The target is a sensory transduction regulator from Rhodospirillales.

Target sequence: MSQALETVAKLVHEVERGLPIAPGTLRMDDDGGVTVNRESVSSRHHFFLDGLMFHVSLMPRQDHTVFQIWAEVGYLPYSIESPQKRARLMTVLRATNGLDRAKFIVDEKQKILVLGQVEVEGAMTLADLMYETVQFLQEARPYLRALGECL

Starting binder sequence: SWKEEAKQALKLIVNLMGGESSEENEKKFDKIIEALEKGDHDEAVKILKELLERVISSSLKFSSEEEN

Predicted starting complex, target first:
């Protein structure tokens, strides 16, 4: 982690202790009971990196938090369109099979996606959220660049 | 540079919490970075806390309306 990123992370860690809301915040229901807030899409965010829009979802559960991140990378051409370009892209995609955090897939419409999902016990802090995002990107970026050169 | 990296990290945090790009946020990022460069840690904490409290309030209000 860079010196700048560490400085910001420490600042965020200090600030977040005083923030009013964290994932998994308890809520009062209509009957006066207390339940854990489980909003499947309530914490949806995006940012741009390397010309791609990344989507992030933070979904609190009863005893853990699910972090998801994904982006649309591009389209894999059909063989009839460009057999050499398809072959080069597939070579890069196959090289991603051993990755730990990032998963590259091709959907039914030949769209290339990169996905990440992590489950963290309890409430996920803002510093944790930043950490998981950076770790995902650190793993995915070399392959995103390689794909970008082929697209 | 250190300034550019720190600013990108601050933008990432705001975006991850549901904030949007704005000139107000950009000005606050610059002020946070200036405070850090001067060693004024308390000022940096104050500005960031105010910024994130605003972002969280907007995100919570938006999320509550969707639950209906």
């Amino acid at each position: 982690m860079s010196q700048a990123l560490e400085t910001v992370a420490k600042l965020v860690h200090e600030v977040e202790r005083g923030l009013p809301i964290a994932p998994g915040t308890l809520r009062m229901d209509d009957d006066g009971g207390v339940t854990v807030n489980r909003e499947s899409v309530s914490s949806r965010h995006h940012f741009f990196l390397d010309g791609l829009m990344f989507h992030v979802s933070l979904m609190p559960r009863q005893d853990h938090t699910v972090f998801q991140i994904w982006a649309e990378v591009g389209y894999l051409p059909y063989s009839i369109e460009s057999p050499q370009k398809r072959a080069r892209l597939m070579t890069v995609l196959r090289a991603t099979n051993g990755l730990d955090r990032a998963k590259f897939i091709v959907d039914e419409k030949q769209k290339i996606l990169v996905l990440g999902q992590v489950e963290v016990e309890g409430a996920m802090t803002l510093a944790d959220l930043m950490y998981e995002t950076v770790q995902f990107l650190q793993e995915a970026r070399p392959y995103l660049r390689a794909l970008g050169e082929c697209l | 540079s250190w300034k550019e990296e720190a600013k990108q990290a601050l933008k990432l945090i705001v975006n991850l919490m549901g904030g949007e790009s704005s000139e107000e946020n950009e000005k606050k990022f610059d002020k946070i970075i200036e405070a850090l460069e001067k060693g004024d840690h308390d000022e940096a904490v104050k500005i960031l806390k105010e910024l994130l409290e605003r972002v969280i309030s907007s995100s919570l209000k938006f999320s509550s309306e969707e639950e209906n």

All structures here come from modelling, and every effect on binding is predicted from those modelled interfaces rather than measured.

## Variant 1: L48Q

The parent sequence, meaning the best design so far, is at this point the starting binder. What happens when L48, in its third helix, becomes glutamine?

Prediction: L48Q is expected to reduce affinity sharply, and the parent sequence stays. The leucine rests against L11, V12 and V15 of the target, whereas the variant cannot be placed on the target with confidence. Glutamine probably fails because this hydrophobic patch offers its polar amide no hydrogen-bonding partner.

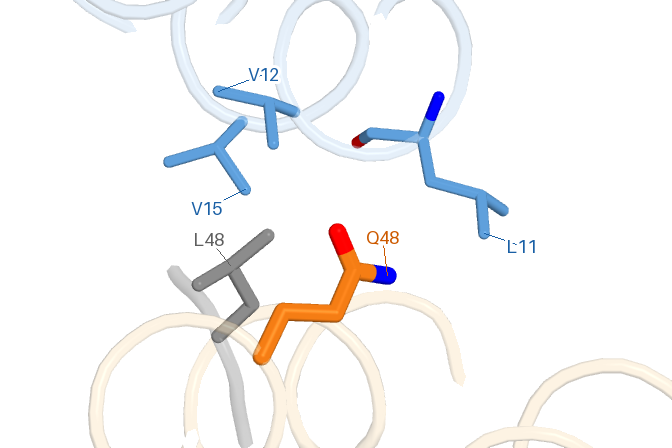
L48Q beside target L11, V12 and V15, with the old side chain in gray, the new one in orange and the target's residues in blue. These views use one predicted model apiece and draw its polar contacts as dashes; the text counts only contacts that most of the models share.

## Variant 2: A9Q

How does A9Q, in the binder's first helix, affect binding?

Prediction: The swap is predicted to be harmless but brings no gain, so A9 stays. Alanine touches target V8. Glutamine keeps that contact, reaches target A4 and L5, and hydrogen-bonds to the backbone of L5. Elsewhere, binder H41 stops resting against target E14, which may offset the additions.

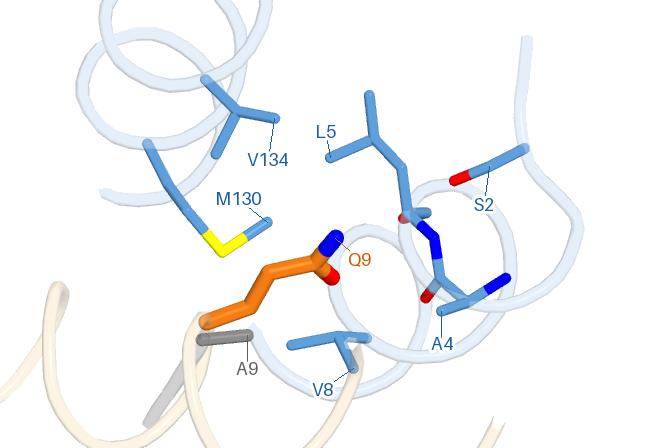
A9Q with target S2, A4, L5, V8, M130 and V134.

## Variant 3: E67A

What follows from E67A, at the end of the binder's third helix?

Prediction: Affinity is expected to stay about the same, and the swap is not kept. The glutamate only grazes target R27 and N37, and alanine has no lasting contact. So fleeting an approach to an arginine apparently makes the negative charge dispensable.

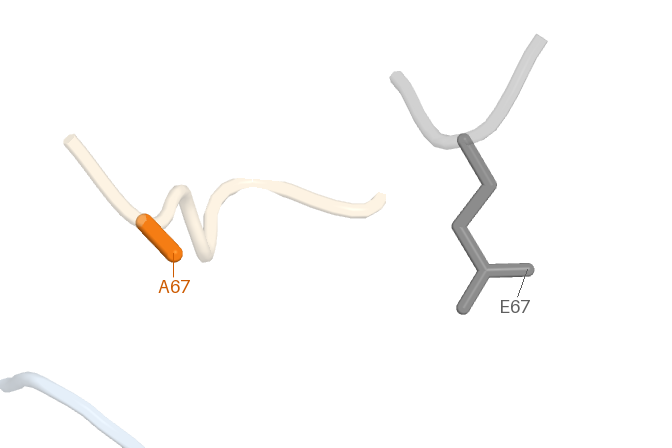
E67A, with the old binder laid onto the new pose and no target residue near enough to draw.

## Variant 4: L12V

What does shortening the binder's first-helix L12 to valine do?

Prediction: L12V is predicted to be helpful and enters the parent sequence. Leucine lies against target F47 and T133, while valine keeps T133 and exchanges F47 for V134. The smaller side chain is still hydrophobic and may fit more comfortably against the target helix bearing T133 and V134.

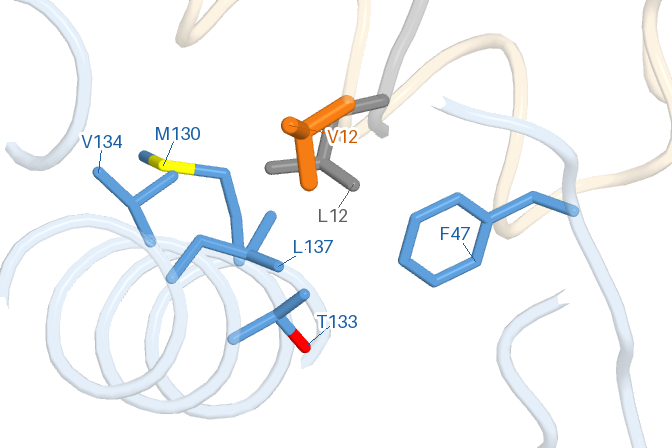
L12V among target F47, M130, T133, V134 and L137.

## Variant 5: A44M

How does the binder fare with A44M in its third helix?

Prediction: This swap is predicted to be very harmful and is dropped. Alanine sits against target L11, and with methionine the model finds no reliable binding arrangement. Both residues are nonpolar, so size is the likely cause: a long side chain may push the surfaces apart or disturb the binder's own helices.

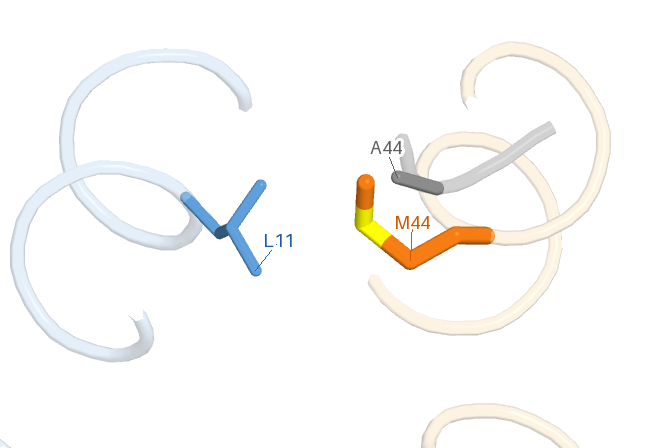
A44M next to target L11.

## Variant 6: M17L

What is the effect of M17L, in the binder's first helix?

Prediction: M17L is expected to enhance affinity, and it is carried forward. Both side chains contact target L126, and binder I56 loses a contact with target I21, so the contacts alone do not explain the gain. Leucine, being less flexible than methionine, may present a better-defined hydrophobic surface to L126.

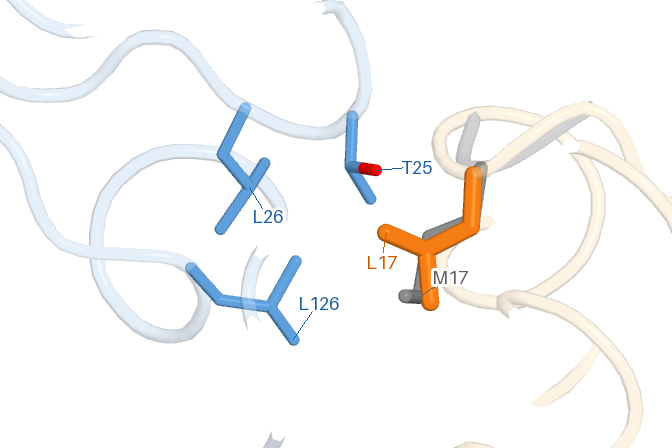
M17L with target T25, L26 and L126.

## Variant 7: V45K

What happens when V45, in the binder's third helix, becomes a positively charged lysine?

Prediction: V45K is predicted to be harmless, with no advantage, so valine remains. Like valine, lysine lies along target L11, E14 and V15, and it adds a salt bridge to E14. However, binder H41 loses its hydrogen bond to that same glutamate, so one polar interaction may simply replace another.

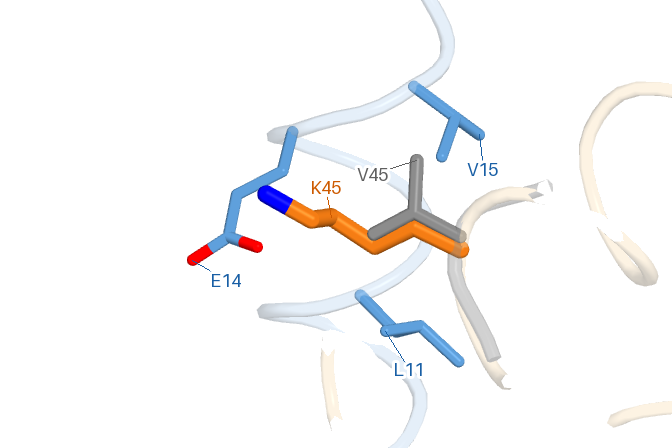
V45K beside target L11, E14 and V15.

## Variant 8: N68V

How does N68V, at the binder's C-terminus, affect the complex?

Prediction: No real change in affinity is expected, and the parent sequence keeps N68. Neither residue stays in touch with the target from this loop position, so the added hydrophobic surface seems to have nothing to bury itself against.

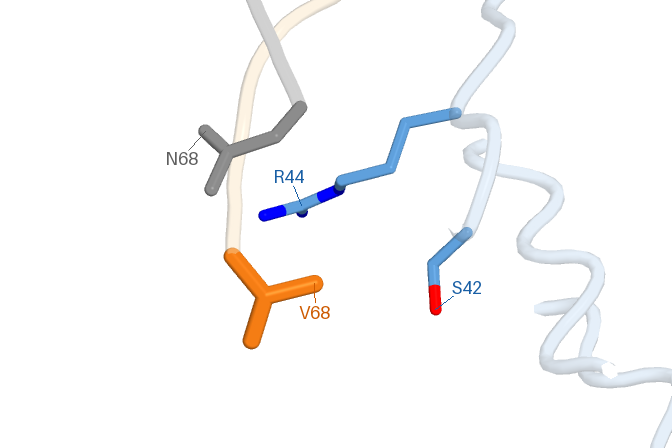
N68V near target S42 and R44, with the old binder laid onto the new pose.

## Variant 9: L17I

What comes of exchanging the binder's first-helix L17 for its isomer, isoleucine?

Prediction: L17I is predicted to be harmful, so leucine stays. Target L126 remains the partner, leaving shape as the probable explanation. Isoleucine branches right next to the backbone, which suits a helix less well and may present its methyl groups awkwardly. Methionine, leucine and isoleucine all reach L126, but the predictions prefer leucine.

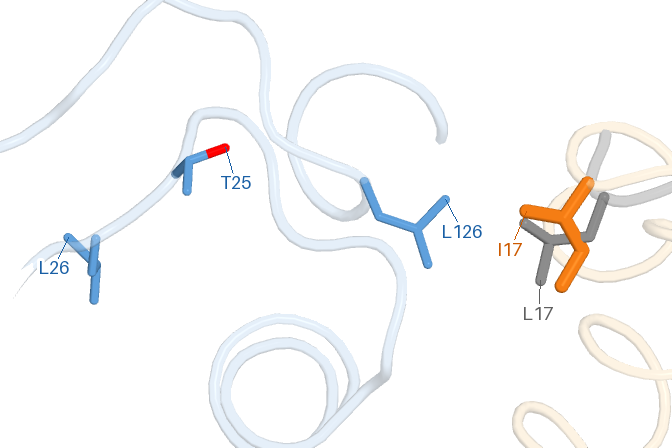
L17I with target T25, L26 and L126.

## Variant 10: N15K

What does N15K do in the binder's first helix?

Prediction: The swap is expected to enhance affinity and joins the parent sequence. Asparagine touches target F47. Lysine preserves that contact and adds a hydrogen bond to the backbone of target F48, while binder I56 gains contacts with target P20 and I21. The longer chain plausibly lets lysine lie along the aromatic ring and still deliver its amino group to the target strand.

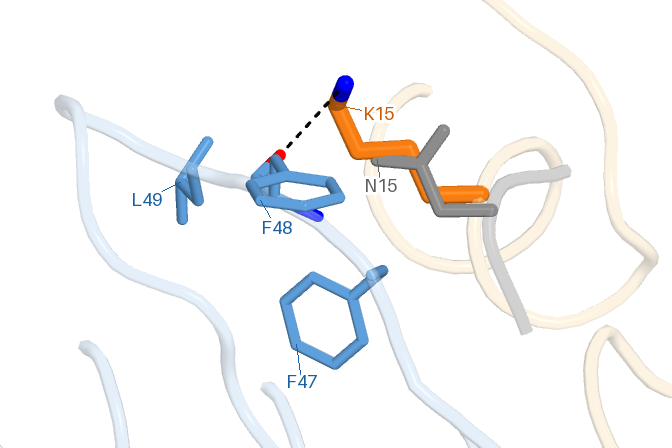
N15K beside target F47, F48 and L49.

## Variant 11: L52F

How does an aromatic ring from L52F, in the binder's third helix, change matters?

Prediction: L52F is predicted to be neutral and is not adopted. Leucine contacts target L19, and phenylalanine extends to V12 and V15 as well. The binder settles differently, however: its V45 gains target L11, while its I13, L36 and I56 lose target L126, L11 and L19, respectively. Making room for the ring seems to cost about as much as it yields.

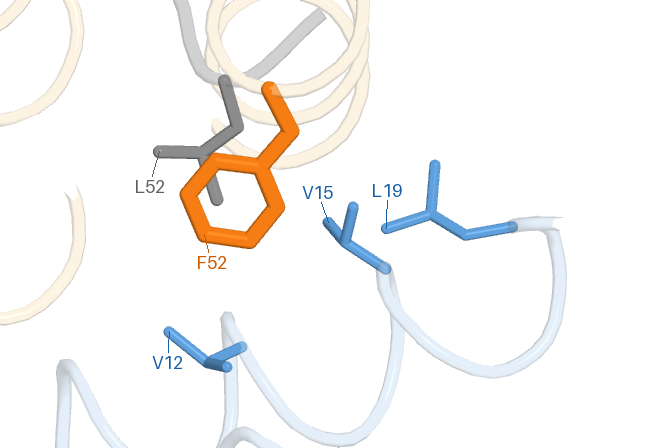
L52F against target V12, V15 and L19.

## Variant 12: V45M

What is the result of V45M in the binder's third helix?

Prediction: This variant is expected to bind about as well as the parent sequence, which is retained. By now valine only brushes target L11, E14 and V15, and methionine makes fuller contact with them. Since neither lysine nor methionine changes the outcome, this position appears tolerant and of secondary importance.

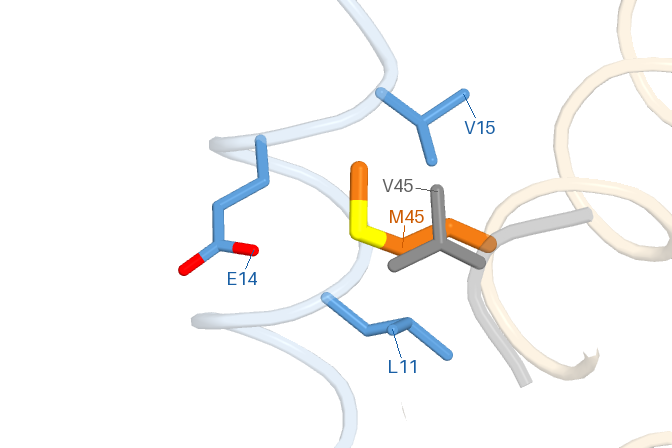
V45M beside target L11, E14 and V15.

## Variant 13: I56V

What happens when I56, in the binder's third helix, is trimmed to valine?

Prediction: I56V is predicted to be harmless without being helpful, so isoleucine stays. Isoleucine spans L19, P20 and I21 in a target loop. Valine keeps only I21, and the binder repositions itself. Full coverage of this loop therefore seems optional.

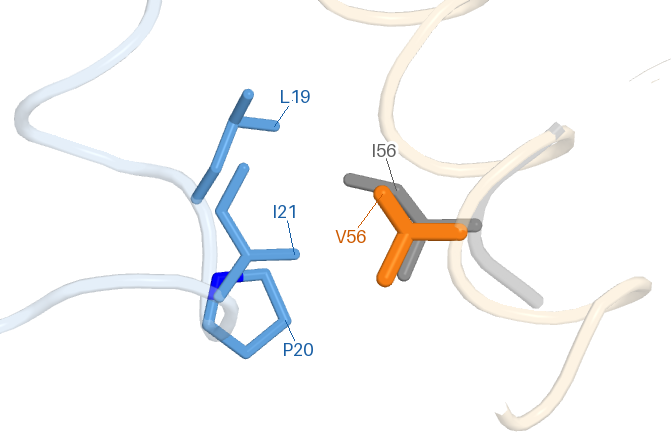
I56V with target L19, P20 and I21.

## Variant 14: L10Y

How does L10Y, in the binder's first helix, affect binding?

Prediction: L10Y is expected to reduce affinity greatly and is discarded. Leucine nestles against target V8, but the tyrosine variant yields no trustworthy model of the complex. A rigid ring tipped with a hydroxyl is probably too bulky or too polar for this spot, whether it clashes with the target or with the binder's own core.

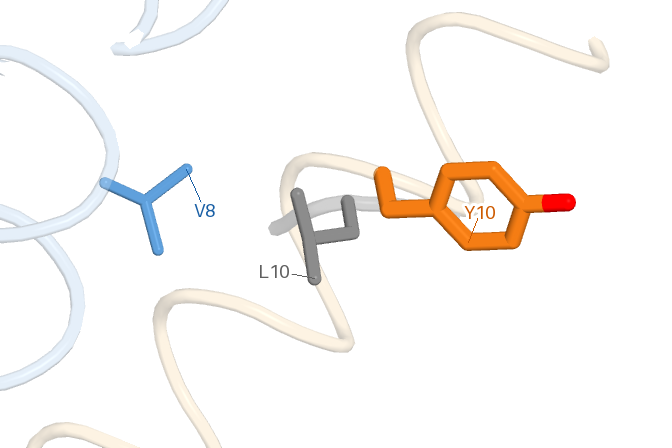
L10Y near target V8, with the variant laid onto the earlier design's pose.

## Variant 15: K15R

What does replacing the binder's first-helix K15 with arginine do?

Prediction: Predicted affinity is essentially unchanged, and lysine is retained. Arginine reproduces both the contact with target F47 and the hydrogen bond to the backbone of target F48. A long side chain ending in a positively charged donor seems to be what matters, and either residue supplies it.

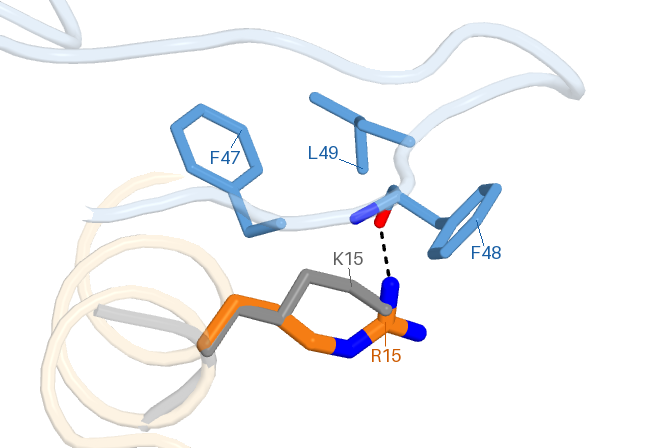
K15R beside target F47, F48 and L49.

## Variant 16: Q8L

What is the effect of Q8L in the binder's first helix?

Prediction: Q8L is predicted to be helpful and becomes part of the parent sequence. Glutamine only skims target L137 and R141, whereas leucine settles against R141, although binder L16 loses its contact with target T133. Arginine has a nonpolar stretch below its charged tip, which may be what suits leucine. Leucine's preference for helices could also contribute.

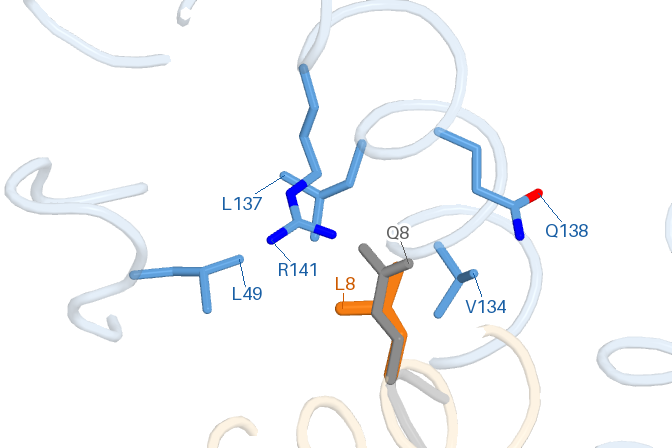
Q8L among target L49, V134, L137, Q138 and R141.

## Variant 17: K49M

How does the binder respond to K49M in its third helix?

Prediction: K49M is predicted to be harmless, with no benefit, and is left out. Lysine contacts target V15, and methionine touches both V15 and G18. Lysine's hydrocarbon stem probably covers the valine well enough, with the charge making little difference.

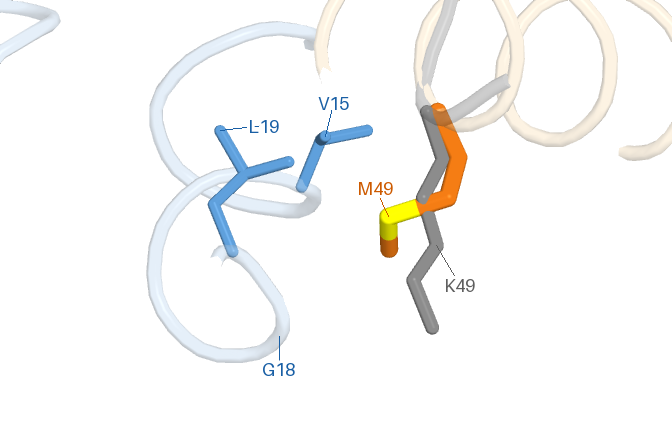
K49M with target V15, G18 and L19.

## Variant 18: K28Q

What follows from K28Q, in the binder's second helix?

Prediction: The swap is expected to leave affinity much as it is, so K28 stays. Neither side chain has a persistent target partner, which probably explains the indifference. Binder I56 loses its contact with target I21, at no apparent cost.

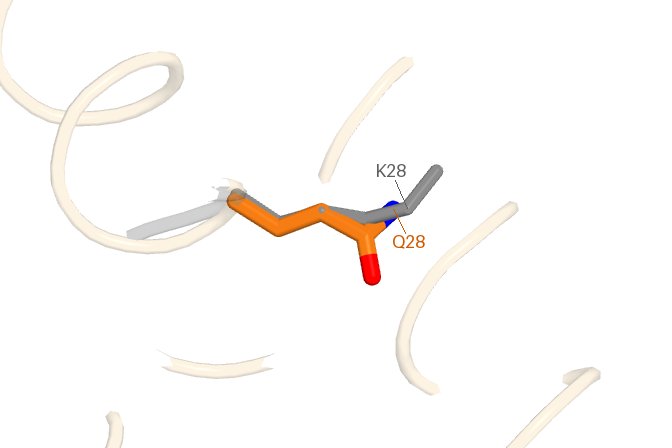
K28Q, with no target residue close enough to draw.

## The resulting design

The best design overall is Q8L+L12V+N15K+M17L, with all of its swaps in the first helix. It has a confidently modelled interface and is predicted to bind far better than the starting binder.

Final binder sequence: SWKEEAKLALKVIVKLLGGESSEENEKKFDKIIEALEKGDHDEAVKILKELLERVISSSLKFSSEEEN

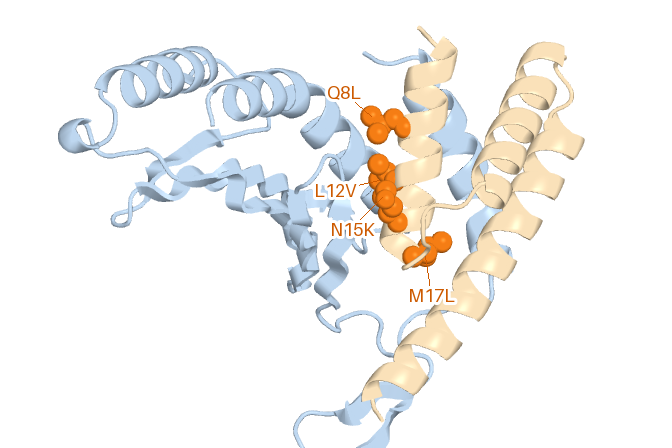
The whole final complex, with the target in pale blue, the binder in pale orange and the side chains that differ from the start as orange spheres.

## What the target wants

The predictions favor a binder that covers the target's hydrophobic helical surfaces with closely fitting nonpolar side chains. The most sensitive binder positions tested face the target's N-terminal helix: L10 against V8, A44 against L11, and L48 against L11, V12 and V15. These appear to need leucine, a very small residue and leucine, respectively.

Along the binder's first helix, the predictions favor leucine at 8 against target R141, valine at 12 against T133 and V134, and leucine at 17 against L126. Position 15 does well with lysine or arginine, either of which lies on target F47 and hydrogen-bonds to the backbone of F48. Binder W2, I13, L16 and L36 add nonpolar contacts, and H41 hydrogen-bonds to target E14, though no variant tests these directly.

Binder positions 9, 45, 49, 52 and 56 touch the target but tolerate the swaps tried, and extra contacts there bring no predicted gain. Positions 28, 67 and 68 hardly engage the target. The changes to avoid, according to the predictions, are a bulky aromatic at 10, a long side chain at 44, a polar one at 48 and, less severely, isoleucine at 17.